Researcher: The target is a bacterial methylated-DNA-[protein]-cysteine S-methyltransferase DNA binding domain-containing protein: MDDFYSRIYALVAAIPPGKVATYGQIAELAGKPRGARAVGWAMHSTPRALHLPCHRVVNRSGTLAPTGVFDAPEVQRAMLEAEGVGFLPDGRIDLARHLWERGPAQQEGPGAPAVES

The starting antibody Fv, numbered sequentially along each chain, is: VH: DVQLQESGPSLVKPSQTLSLTCSVTGDSISSGYWSWIRKFPGNRLEYMGYVILGGNTYYNPSLKSRISITRDTSKNQYYLDLNSVTTEDTATYYCANLKKGYWGQGTLVTVSA VL: DIVLTQSPATLSVTPGNSVSLSCRASQSVGMKFHWYQQKSHESPRLLIKYIRFSASGIPSRFSGSGSGTDFTLSINSVETEDFGMYFCQQSYDDPVTFGGGTKLEIK

Predicted starting complex, target first:
């Protein structure tokens, strides 16, 4: 059992509809901040029975880049739009509204980490 | 420019093991779903199973005790072994990556005494 | 297993006319539903992915629609090269399954 991939799958499964997470964000939360490329590889080979919402994992710029038949930008956009994800006029995901912020509560501003065990 | 090519015997006797190779060029088998699919006489398609990242596999329960799918990433090849074949295993066998739209040309395997 | 039931089994059409092919899934497959064409002596060719998105190089006369469990492939103004077998396929759950096919033949 590879614990890193299991953590990736659990994190991706937790992204709610209407939200997106970046590859780097998933890698950091899974315990390997430099592992964004490995997250990308994992998203192309997920166990089908897990029904993971891989379309909710995106690059940090919010652009939908072509990567082939499976990762076609128009398909990913359609899946995200069906979940209420908005797009900017230039075609990027509106990350200000839709970026997933995992935690027990979202905290803004300096001085207080939002940590719960 | 991606090509999948099946190779192996066209005739196998009952009770033997059917062994096929899929050679992949133009893409790496290290990621994605690399599958075997067969088409019976009468046009019924059956998904047999796949191998994915890390060598993990899925086998159709209808075949689970008889099927093995393996890979050799250094050769960019993956393999099908189907044990204890009967005449009902006569079919055209395809290697495929369905998410990427790749299909091999298919190879007819006849199981006959 | 998710059963895909295609109808009709055979569809005879005069070139230039339009047709619709039906596929029904035994349970919802979300958007993970696709259409293939297979001509004699060829491998299957992806036509439509994710219900309605054309694969590369597919003529615009092919279109897909549907949702949930009921899906349709439409061919407007059938051409002679369109005759052959058509299969639906779901990739929502393992095992991946295919419909029994619809044969499109010249009337």
């Amino acid at each position: 059992m590879d614990d890193f991939y299991s953590r990736i799958y659990a994190l991706v499964a937790a992204i709610p509809p209407g939200k997106v997470a970046t590859y780097g964000q998933i890698a950091e939360l899974a315990g390997k901040p430099r592992g964004a490329r490995a997250v990308g590889w994992a998203m192309h080979s997920t166990p089908r029975a897990l029904h993971l919402p891989c379309h909710r994992v995106v690059n940090r710029s919010g652009t939908l880049a072509p990567t082939g038949v499976f990762d076609a930008p128009e398909v990913q956009r359609a899946m995200l739009e069906a979940e209420g994800v908005g797009f900017l006029p230039d075609g990027r995901i509106d990350l200000a509204r839709h970026l997933w912020e995992r935690g027990p509560a979202q905290q803004e501003g300096p001085g207080a980490p939002a940590v719960e065990s | 420019d991606v090509q999948l090519q099946e190779s192996g015997p066209s005739l196998v006797k009952p009770s033997q093991t059917l062994s096929l190779t899929c050679s992949v060029t133009g893409d790496s088998i290290s990621s994605g779903y690399w599958s075997w699919i067969r088409k019976f006489p009468g046009n019924r398609l059956e998904y047999m199973g796949y191998v994915i990242l890390g060598g993990n596999t899925y086998y159709n329960p209808s075949l689970k005790s008889r099927i093995s799918i393996t890979r050799d990433t250094s050769k960019n090849q993956y393999y099908l072994d189907l044990n204890s074949v009967t005449t009902e295993d006569t079919a055209t066998y395809y290697c495929a990556n369905l998410k990427k739209g790749y299909w091999g040309q298919g190879t007819l395997v006849t199981v006959s005494a | 297993d998710i059963v895909l039931t295609q109808s009709p089994a055979t569809l005879s059409v005069t070139p230039g006319n339009s047709v619709s092919l039906s596929c029904r899934a035994s349970q919802s497959v979300g958007m993970k539903f696709h259409w293939y064409q297979q001509k004699s002596h060829e491998s299957p060719r992806l036509l439509i992915k994710y219900i309605r998105f054309s694969a590369s190089g597919i003529p615009s006369r092919f279109s897909g629609s549907g949702s949930g469990t009921d899906f349709t492939l439409s061919i407007n103004s059938v051409e002679t090269e369109d005759f052959g077998m058509y299969f639906c396929q779901q990739s929502y759950d393992d095992p991946v399954t295919f419909g029994g096919g619809t044969k499109l033949e010249i009337k």

Modeller: Every structure and outcome here is a computed prediction, not a laboratory measurement.

Researcher: I need a binder at least as good as the starting design. Does heavy-chain Ile52Phe/light-chain Asp93Ser clear that bar?

Modeller: No, it is predicted to fall short. In CDR-H2, Phe52 keeps isoleucine's contact with the target's Ser45 and reaches Pro47, while heavy-chain Tyr33 gains contact with target Thr46. In CDR-L3, however, Ser93 only grazes the target's His51, which aspartate rested against. That loss may outweigh the gains, but this variant cannot separate the swaps.

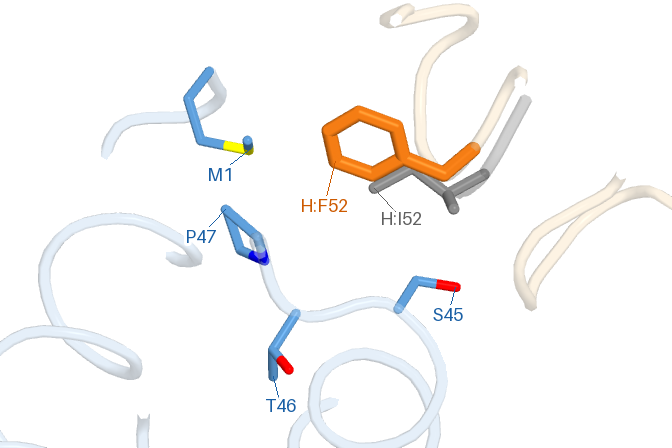
Heavy-chain Ile52Phe near target Met1, Ser45, Thr46 and Pro47, with the old side chain gray, the new one orange and target residues blue. Throughout, dashed lines are the polar contacts of just the one model drawn; a bond that most other predictions lack is treated as absent in the text.

Researcher: Would you expect heavy-chain Lys99Ser/light-chain Asp93His to help the binder engage the target?

Modeller: No, I expect it to hinder engagement. Lys99 in CDR-H3 only brushes the target's Val69, and serine has no lasting contact. His93 largely loses touch with target His51. Both weaker variants replace Asp93, so its small, acidic side chain may suit that histidine.

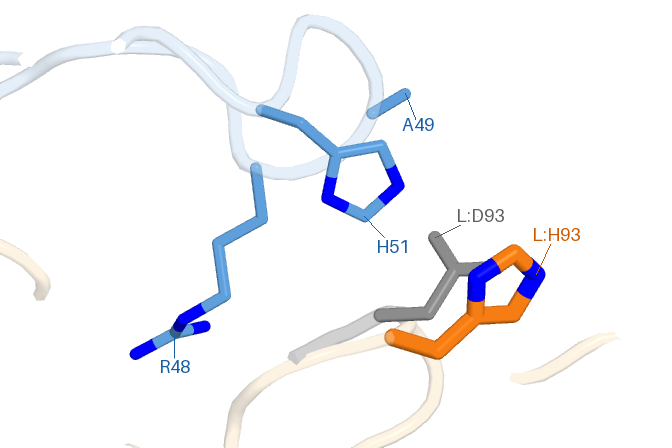
Light-chain Asp93His with target Arg48, Ala49 and His51.

Researcher: Evaluate the effect of heavy-chain Asn56Gln on affinity.

Modeller: No discernible effect is predicted. Neither amide holds a contact with the target from this CDR-H2 position, so the extra length seems to matter little. The starting design remains the current lead.

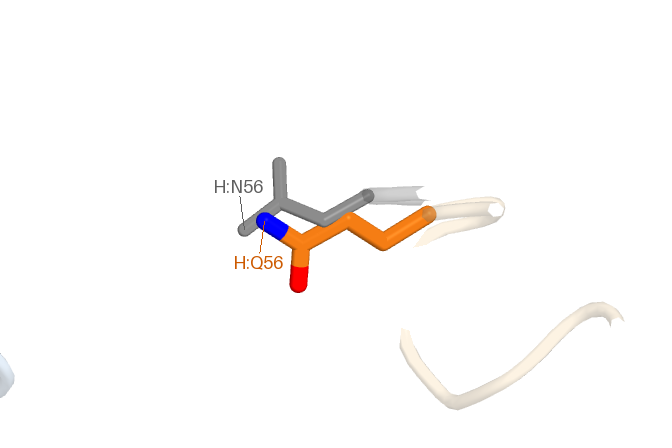
Heavy-chain Asn56Gln, with no target residue close enough to draw.

Researcher: In deciding what to keep, should I expect light-chain Tyr50Ile to bind worse than the current lead?

Modeller: Yes, worse in the prediction. Both side chains lie against the target's helical Val75 and Met79, so the contacts alone don't explain it. Tyrosine's broad ring in CDR-L2 may cover this hydrophobic patch better than a branched chain.

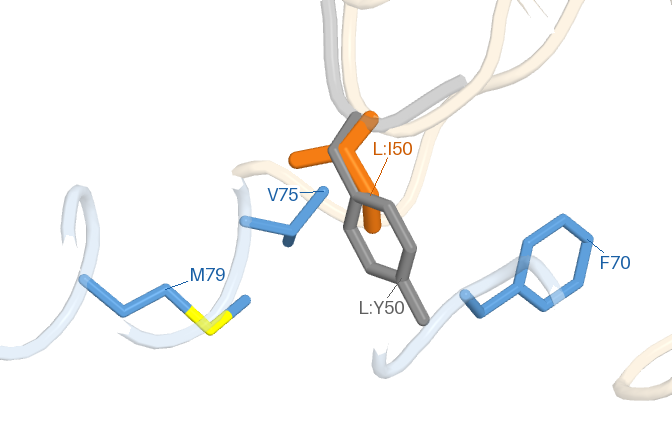
Light-chain Tyr50Ile with target Phe70, Val75 and Met79.

Researcher: In what direction, if any, would light-chain Lys49Leu/Asp94Gln move binding?

Modeller: Sharply downward in the model, which finds no reliable bound arrangement. Framework Lys49 only skims the target's Ala72, whereas Asp94 in CDR-L3 lies against target Arg48 and forms a salt bridge with it. Neutral glutamine cannot replace that charge pairing, a plausible cause, though Leu49 may contribute.

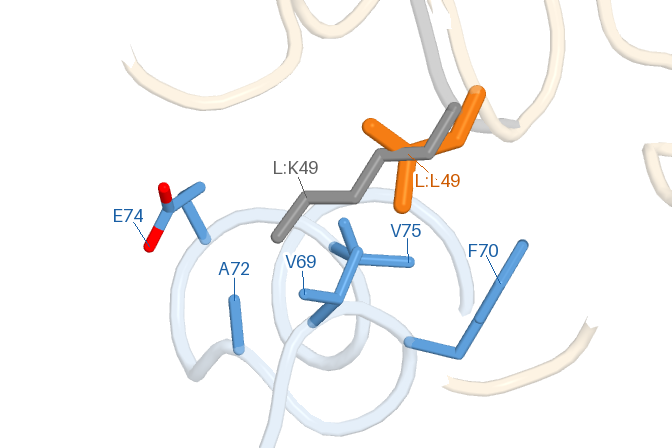
Light-chain Lys49Leu with target Val69, Phe70, Ala72, Glu74 and Val75.

Researcher: What would you anticipate from light-chain Ser91Tyr/Tyr92Trp?

Modeller: A decline in predicted binding. Tyr91 settles against the target's Arg48, which serine hardly reaches. Trp92 preserves both the side-chain contact and the backbone hydrogen bond with target His51. No contact is lost to account for the decline, though two larger rings might crowd CDR-L3.

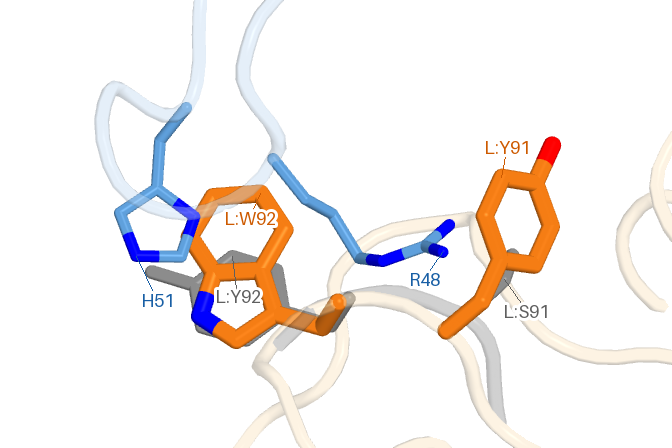
Light-chain Ser91Tyr/Tyr92Trp with target Arg48 and His51.

Researcher: Is heavy-chain Ile52Phe alone at least as good as the current lead?

Modeller: Yes, it is predicted to match it. The ring again adds the target's Pro47 to the Ser45 contact, without evident benefit, so it isn't carried forward. Its neutrality points to light-chain Asp93Ser as the likely liability in their earlier pairing.

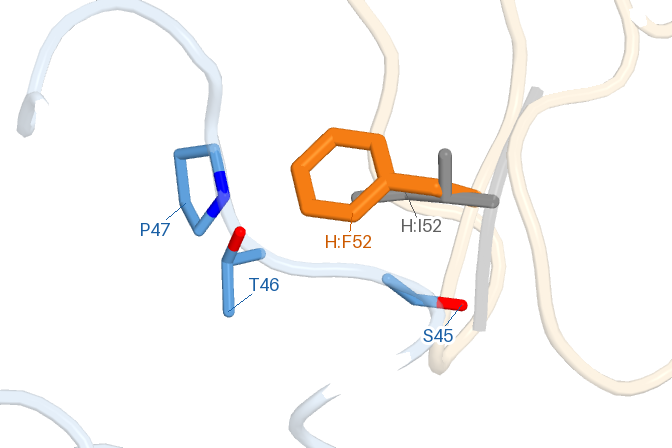
Heavy-chain Ile52Phe with target Ser45, Thr46 and Pro47.

Researcher: Would you expect heavy-chain Tyr33His to help engagement?

Modeller: Yes, the prediction says it should help, and this variant becomes the current lead. In CDR-H1, histidine keeps tyrosine's contact with the target's Ser45 and its hydrogen bond to the target's Thr46 backbone, but gives up contact with target Arg48. That doesn't explain a gain. Perhaps the smaller polar ring fits this loop more comfortably.

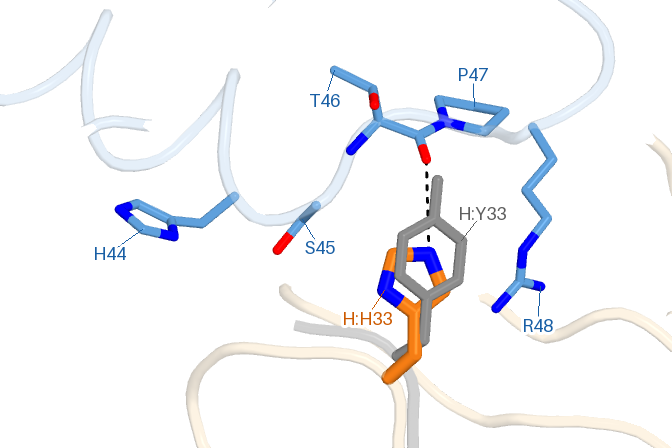
Heavy-chain Tyr33His with target His44, Ser45, Thr46, Pro47 and Arg48.

Researcher: How does heavy-chain His33Leu/light-chain Asp94Pro affect affinity?

Modeller: Predicted affinity decreases greatly, and the complex cannot be modelled with confidence. Leucine's side chain cannot hydrogen-bond to the target's Thr46 backbone, and proline cannot form the salt bridge with target Arg48. Either loss could be responsible, as could proline's constraint on the loop.

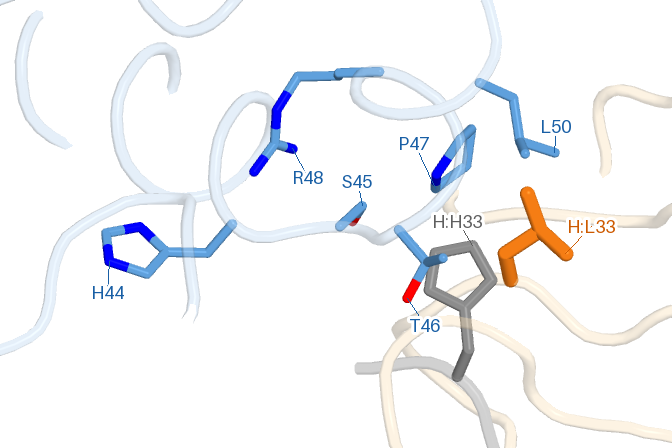
Heavy-chain His33Leu with target His44, Ser45, Thr46, Pro47, Arg48 and Leu50.

Researcher: Should light-chain Tyr50Val/Phe53Leu bind worse than the current lead?

Modeller: Yes, far worse by prediction, with no dependable placement on the target. Tyr50 covers the target's Val75 and Met79, while Phe53 lies along target Glu74, Val75 and Ala78. Both replacements are hydrophobic but smaller. Together with the isoleucine result at light-chain 50, this suggests the helix needs broad aromatic cover, although Leu53's share is unknown.

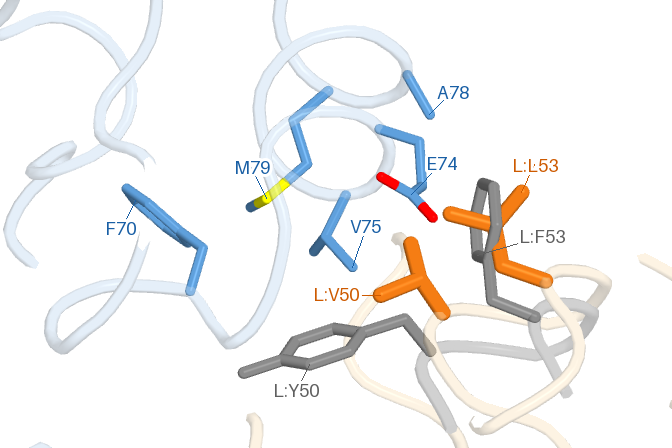
Light-chain Tyr50Val/Phe53Leu with target Phe70, Glu74, Val75, Ala78 and Met79.

Researcher: Which way, if any, would light-chain Phe53Tyr/Asp94Gly move binding?

Modeller: Steeply downward in the prediction, again without a trustworthy complex. Tyrosine adds a hydroxyl to the ring facing the target's Glu74, Val75 and Ala78. Glycine removes the side chain paired with target Arg48. I suspect that more drastic change, but the variant doesn't clear Tyr53.

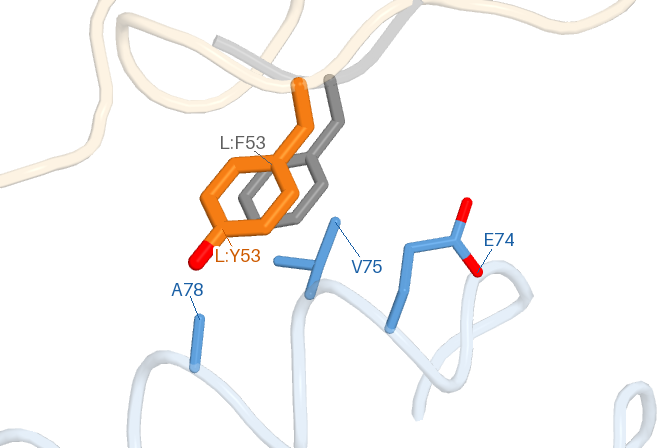
Light-chain Phe53Tyr, laid onto the earlier design's pose, with target Glu74, Val75 and Ala78.

Researcher: What outcome would you anticipate for heavy-chain Ser31Tyr/Lys99Pro?

Modeller: A predicted improvement, so both swaps enter the current lead. Ser31 in CDR-H1 only grazes the target's His44 and Ser45, whereas tyrosine rests against target Trp41. Pro99, like lysine, stays marginal near target Asp71. Elsewhere, heavy-chain Tyr50 gains a hydrogen bond to the target's Arg48 backbone, and heavy-chain Ile52 reaches target Pro47. The meeting of aromatic rings is an appealing explanation, but proline could also help by stiffening CDR-H3.

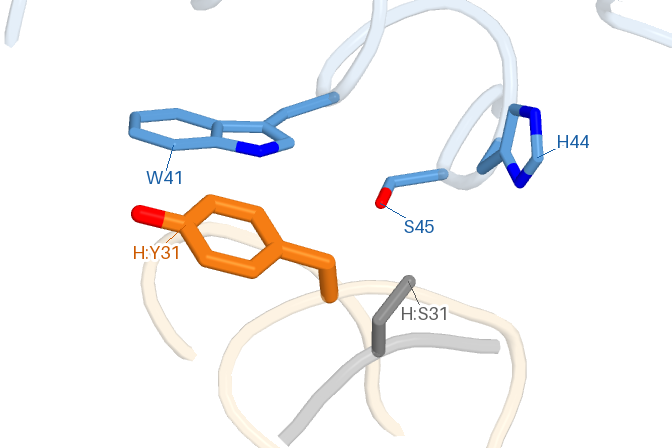
Heavy-chain Ser31Tyr with target Trp41, His44 and Ser45.

Researcher: Does heavy-chain Tyr50Phe/Leu53Val at least equal the current lead?

Modeller: No, it falls short in the model. Both swaps trim CDR-H2. Without the hydroxyl, Phe50 loses the hydrogen bond to the target's Arg48 backbone. Leucine spans the target's Tyr5, Ala42 and Ser45, but shorter valine retains only Ser45. Heavy-chain Ile52 also loses target Pro47. Either swap could account for the decline.

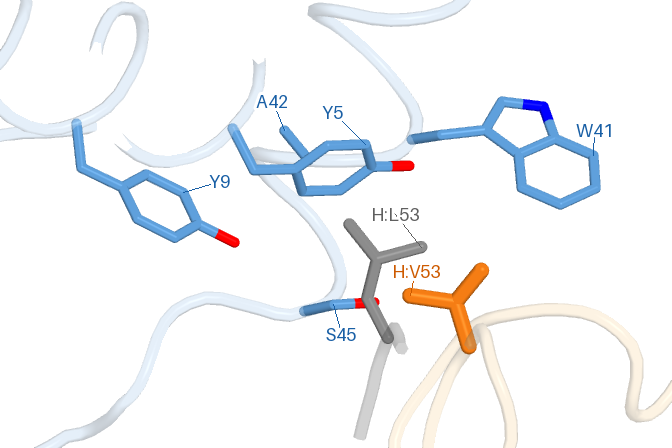
Heavy-chain Leu53Val with target Tyr5, Tyr9, Trp41, Ala42 and Ser45.

Researcher: Would you expect heavy-chain Ile52Thr/Asn56Gln to help?

Modeller: Yes, it is expected to help, and both swaps join the current lead. Threonine gives up the target's Pro47 but stays against target Ser45 and adds a hydrogen bond to it. Gln56, like asparagine, merely brushes target Met1. Heavy-chain His33 gains contact with target Arg48 and heavy-chain Leu53 with target Trp41, while heavy-chain Tyr50 loses its hydrogen bond. Since Asn56Gln alone was neutral in the starting design, Thr52 is the likelier contributor, perhaps because its hydroxyl suits serine better than extra hydrophobic bulk does.

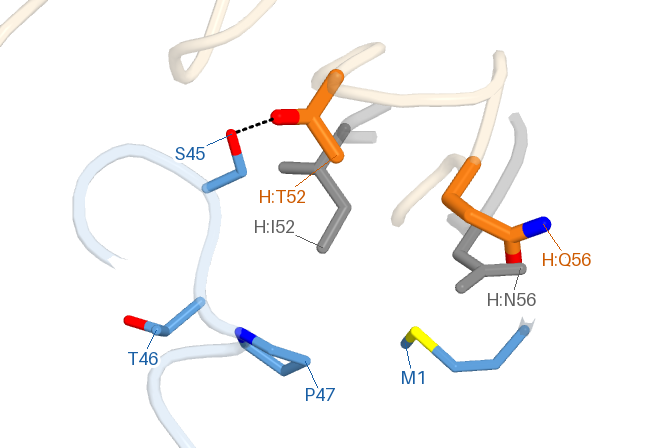
Heavy-chain Ile52Thr/Asn56Gln with target Met1, Ser45, Thr46 and Pro47.

Researcher: Evaluate heavy-chain Gly32Leu/Tyr50Leu for its effect on affinity.

Modeller: Computed affinity drops steeply, and no convincing bound structure emerges. Gly32 in CDR-H1 hydrogen-bonds through its backbone to the target's Ser45, and a bulky side chain could obstruct that close approach. Tyr50 now only skims target Thr46, Pro47 and Arg48, but it may support the binder's loops, so neither swap can be singled out.

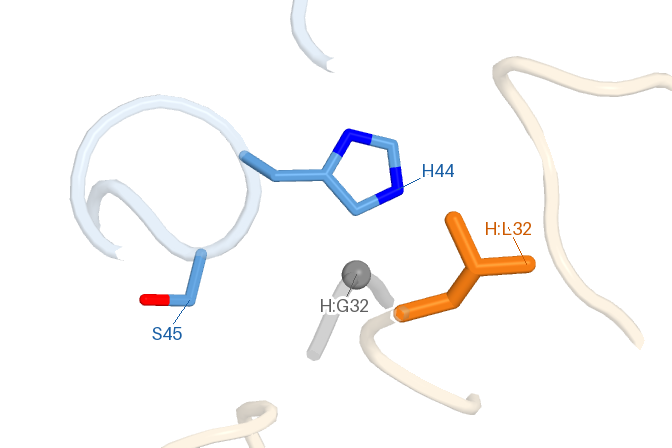
Heavy-chain Gly32Leu with target His44 and Ser45.

Researcher: Should I expect light-chain Asp94Leu to bind worse than the current lead?

Modeller: Yes, it is predicted to bind far worse, with no credible docking position. Aspartate lies against the target's Arg48, forms the salt bridge and hydrogen-bonds to its backbone. Leucine is similar in size but can supply neither polar interaction. This single swap isolates the position, and suggests that losing the acid also hurt the glutamine, proline and glycine variants.

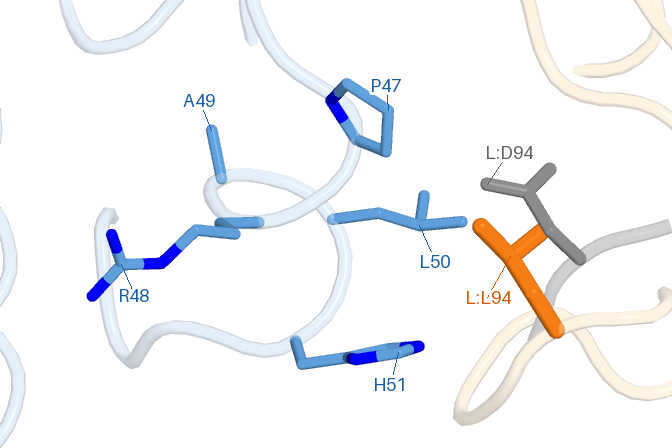
Light-chain Asp94Leu with target Pro47, Arg48, Ala49, Leu50 and His51.

Researcher: Which design comes out best overall?

Modeller: The one carrying heavy-chain Ser31Tyr/Tyr33His/Ile52Thr/Asn56Gln/Lys99Pro, with the light chain unchanged. Its interface is modelled confidently, and it is predicted to bind far better than the start: VH: DVQLQESGPSLVKPSQTLSLTCSVTGDSISYGHWSWIRKFPGNRLEYMGYVTLGGQTYYNPSLKSRISITRDTSKNQYYLDLNSVTTEDTATYYCANLPKGYWGQGTLVTVSA VL: DIVLTQSPATLSVTPGNSVSLSCRASQSVGMKFHWYQQKSHESPRLLIKYIRFSASGIPSRFSGSGSGTDFTLSINSVETEDFGMYFCQQSYDDPVTFGGGTKLEIK

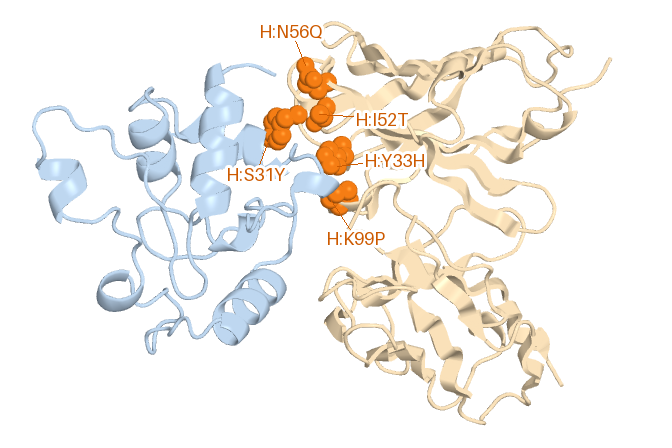
The whole final complex, with the target pale blue, the binder pale orange and side chains that differ from the start as orange spheres.

Researcher: What does this target want from a binder?

Modeller: The predictions most clearly favor an acidic partner for the target's Arg48, supplied by light-chain Asp94, with light-chain Val96 alongside. At target His51, they favor keeping light-chain Tyr92 and Asp93.

Along the target's Ser45 and Thr46, they favor compact heavy-chain hydrogen bonders: the Gly32 backbone, Thr52 and His33, which in the final model also hydrogen-bonds to target Arg48. Larger heavy-chain side chains suit the neighbouring surface, with Tyr31 against target Trp41 and His44, and Leu53 spanning target Tyr5, Trp41, Ala42 and Ser45.

On the target helix bearing Val75, Ala78 and Met79, they favor the light-chain aromatics Tyr50 and Phe53, beside light-chain Met31.

They argue against removing the charge at light-chain 94 or the ring at light-chain 50. With less certainty, since these swaps came in pairs, they also discourage bulk at heavy-chain 32 or light-chain 91 and 92, and trimming heavy-chain 50 and 53. Extra contact alone does not reliably improve predicted binding.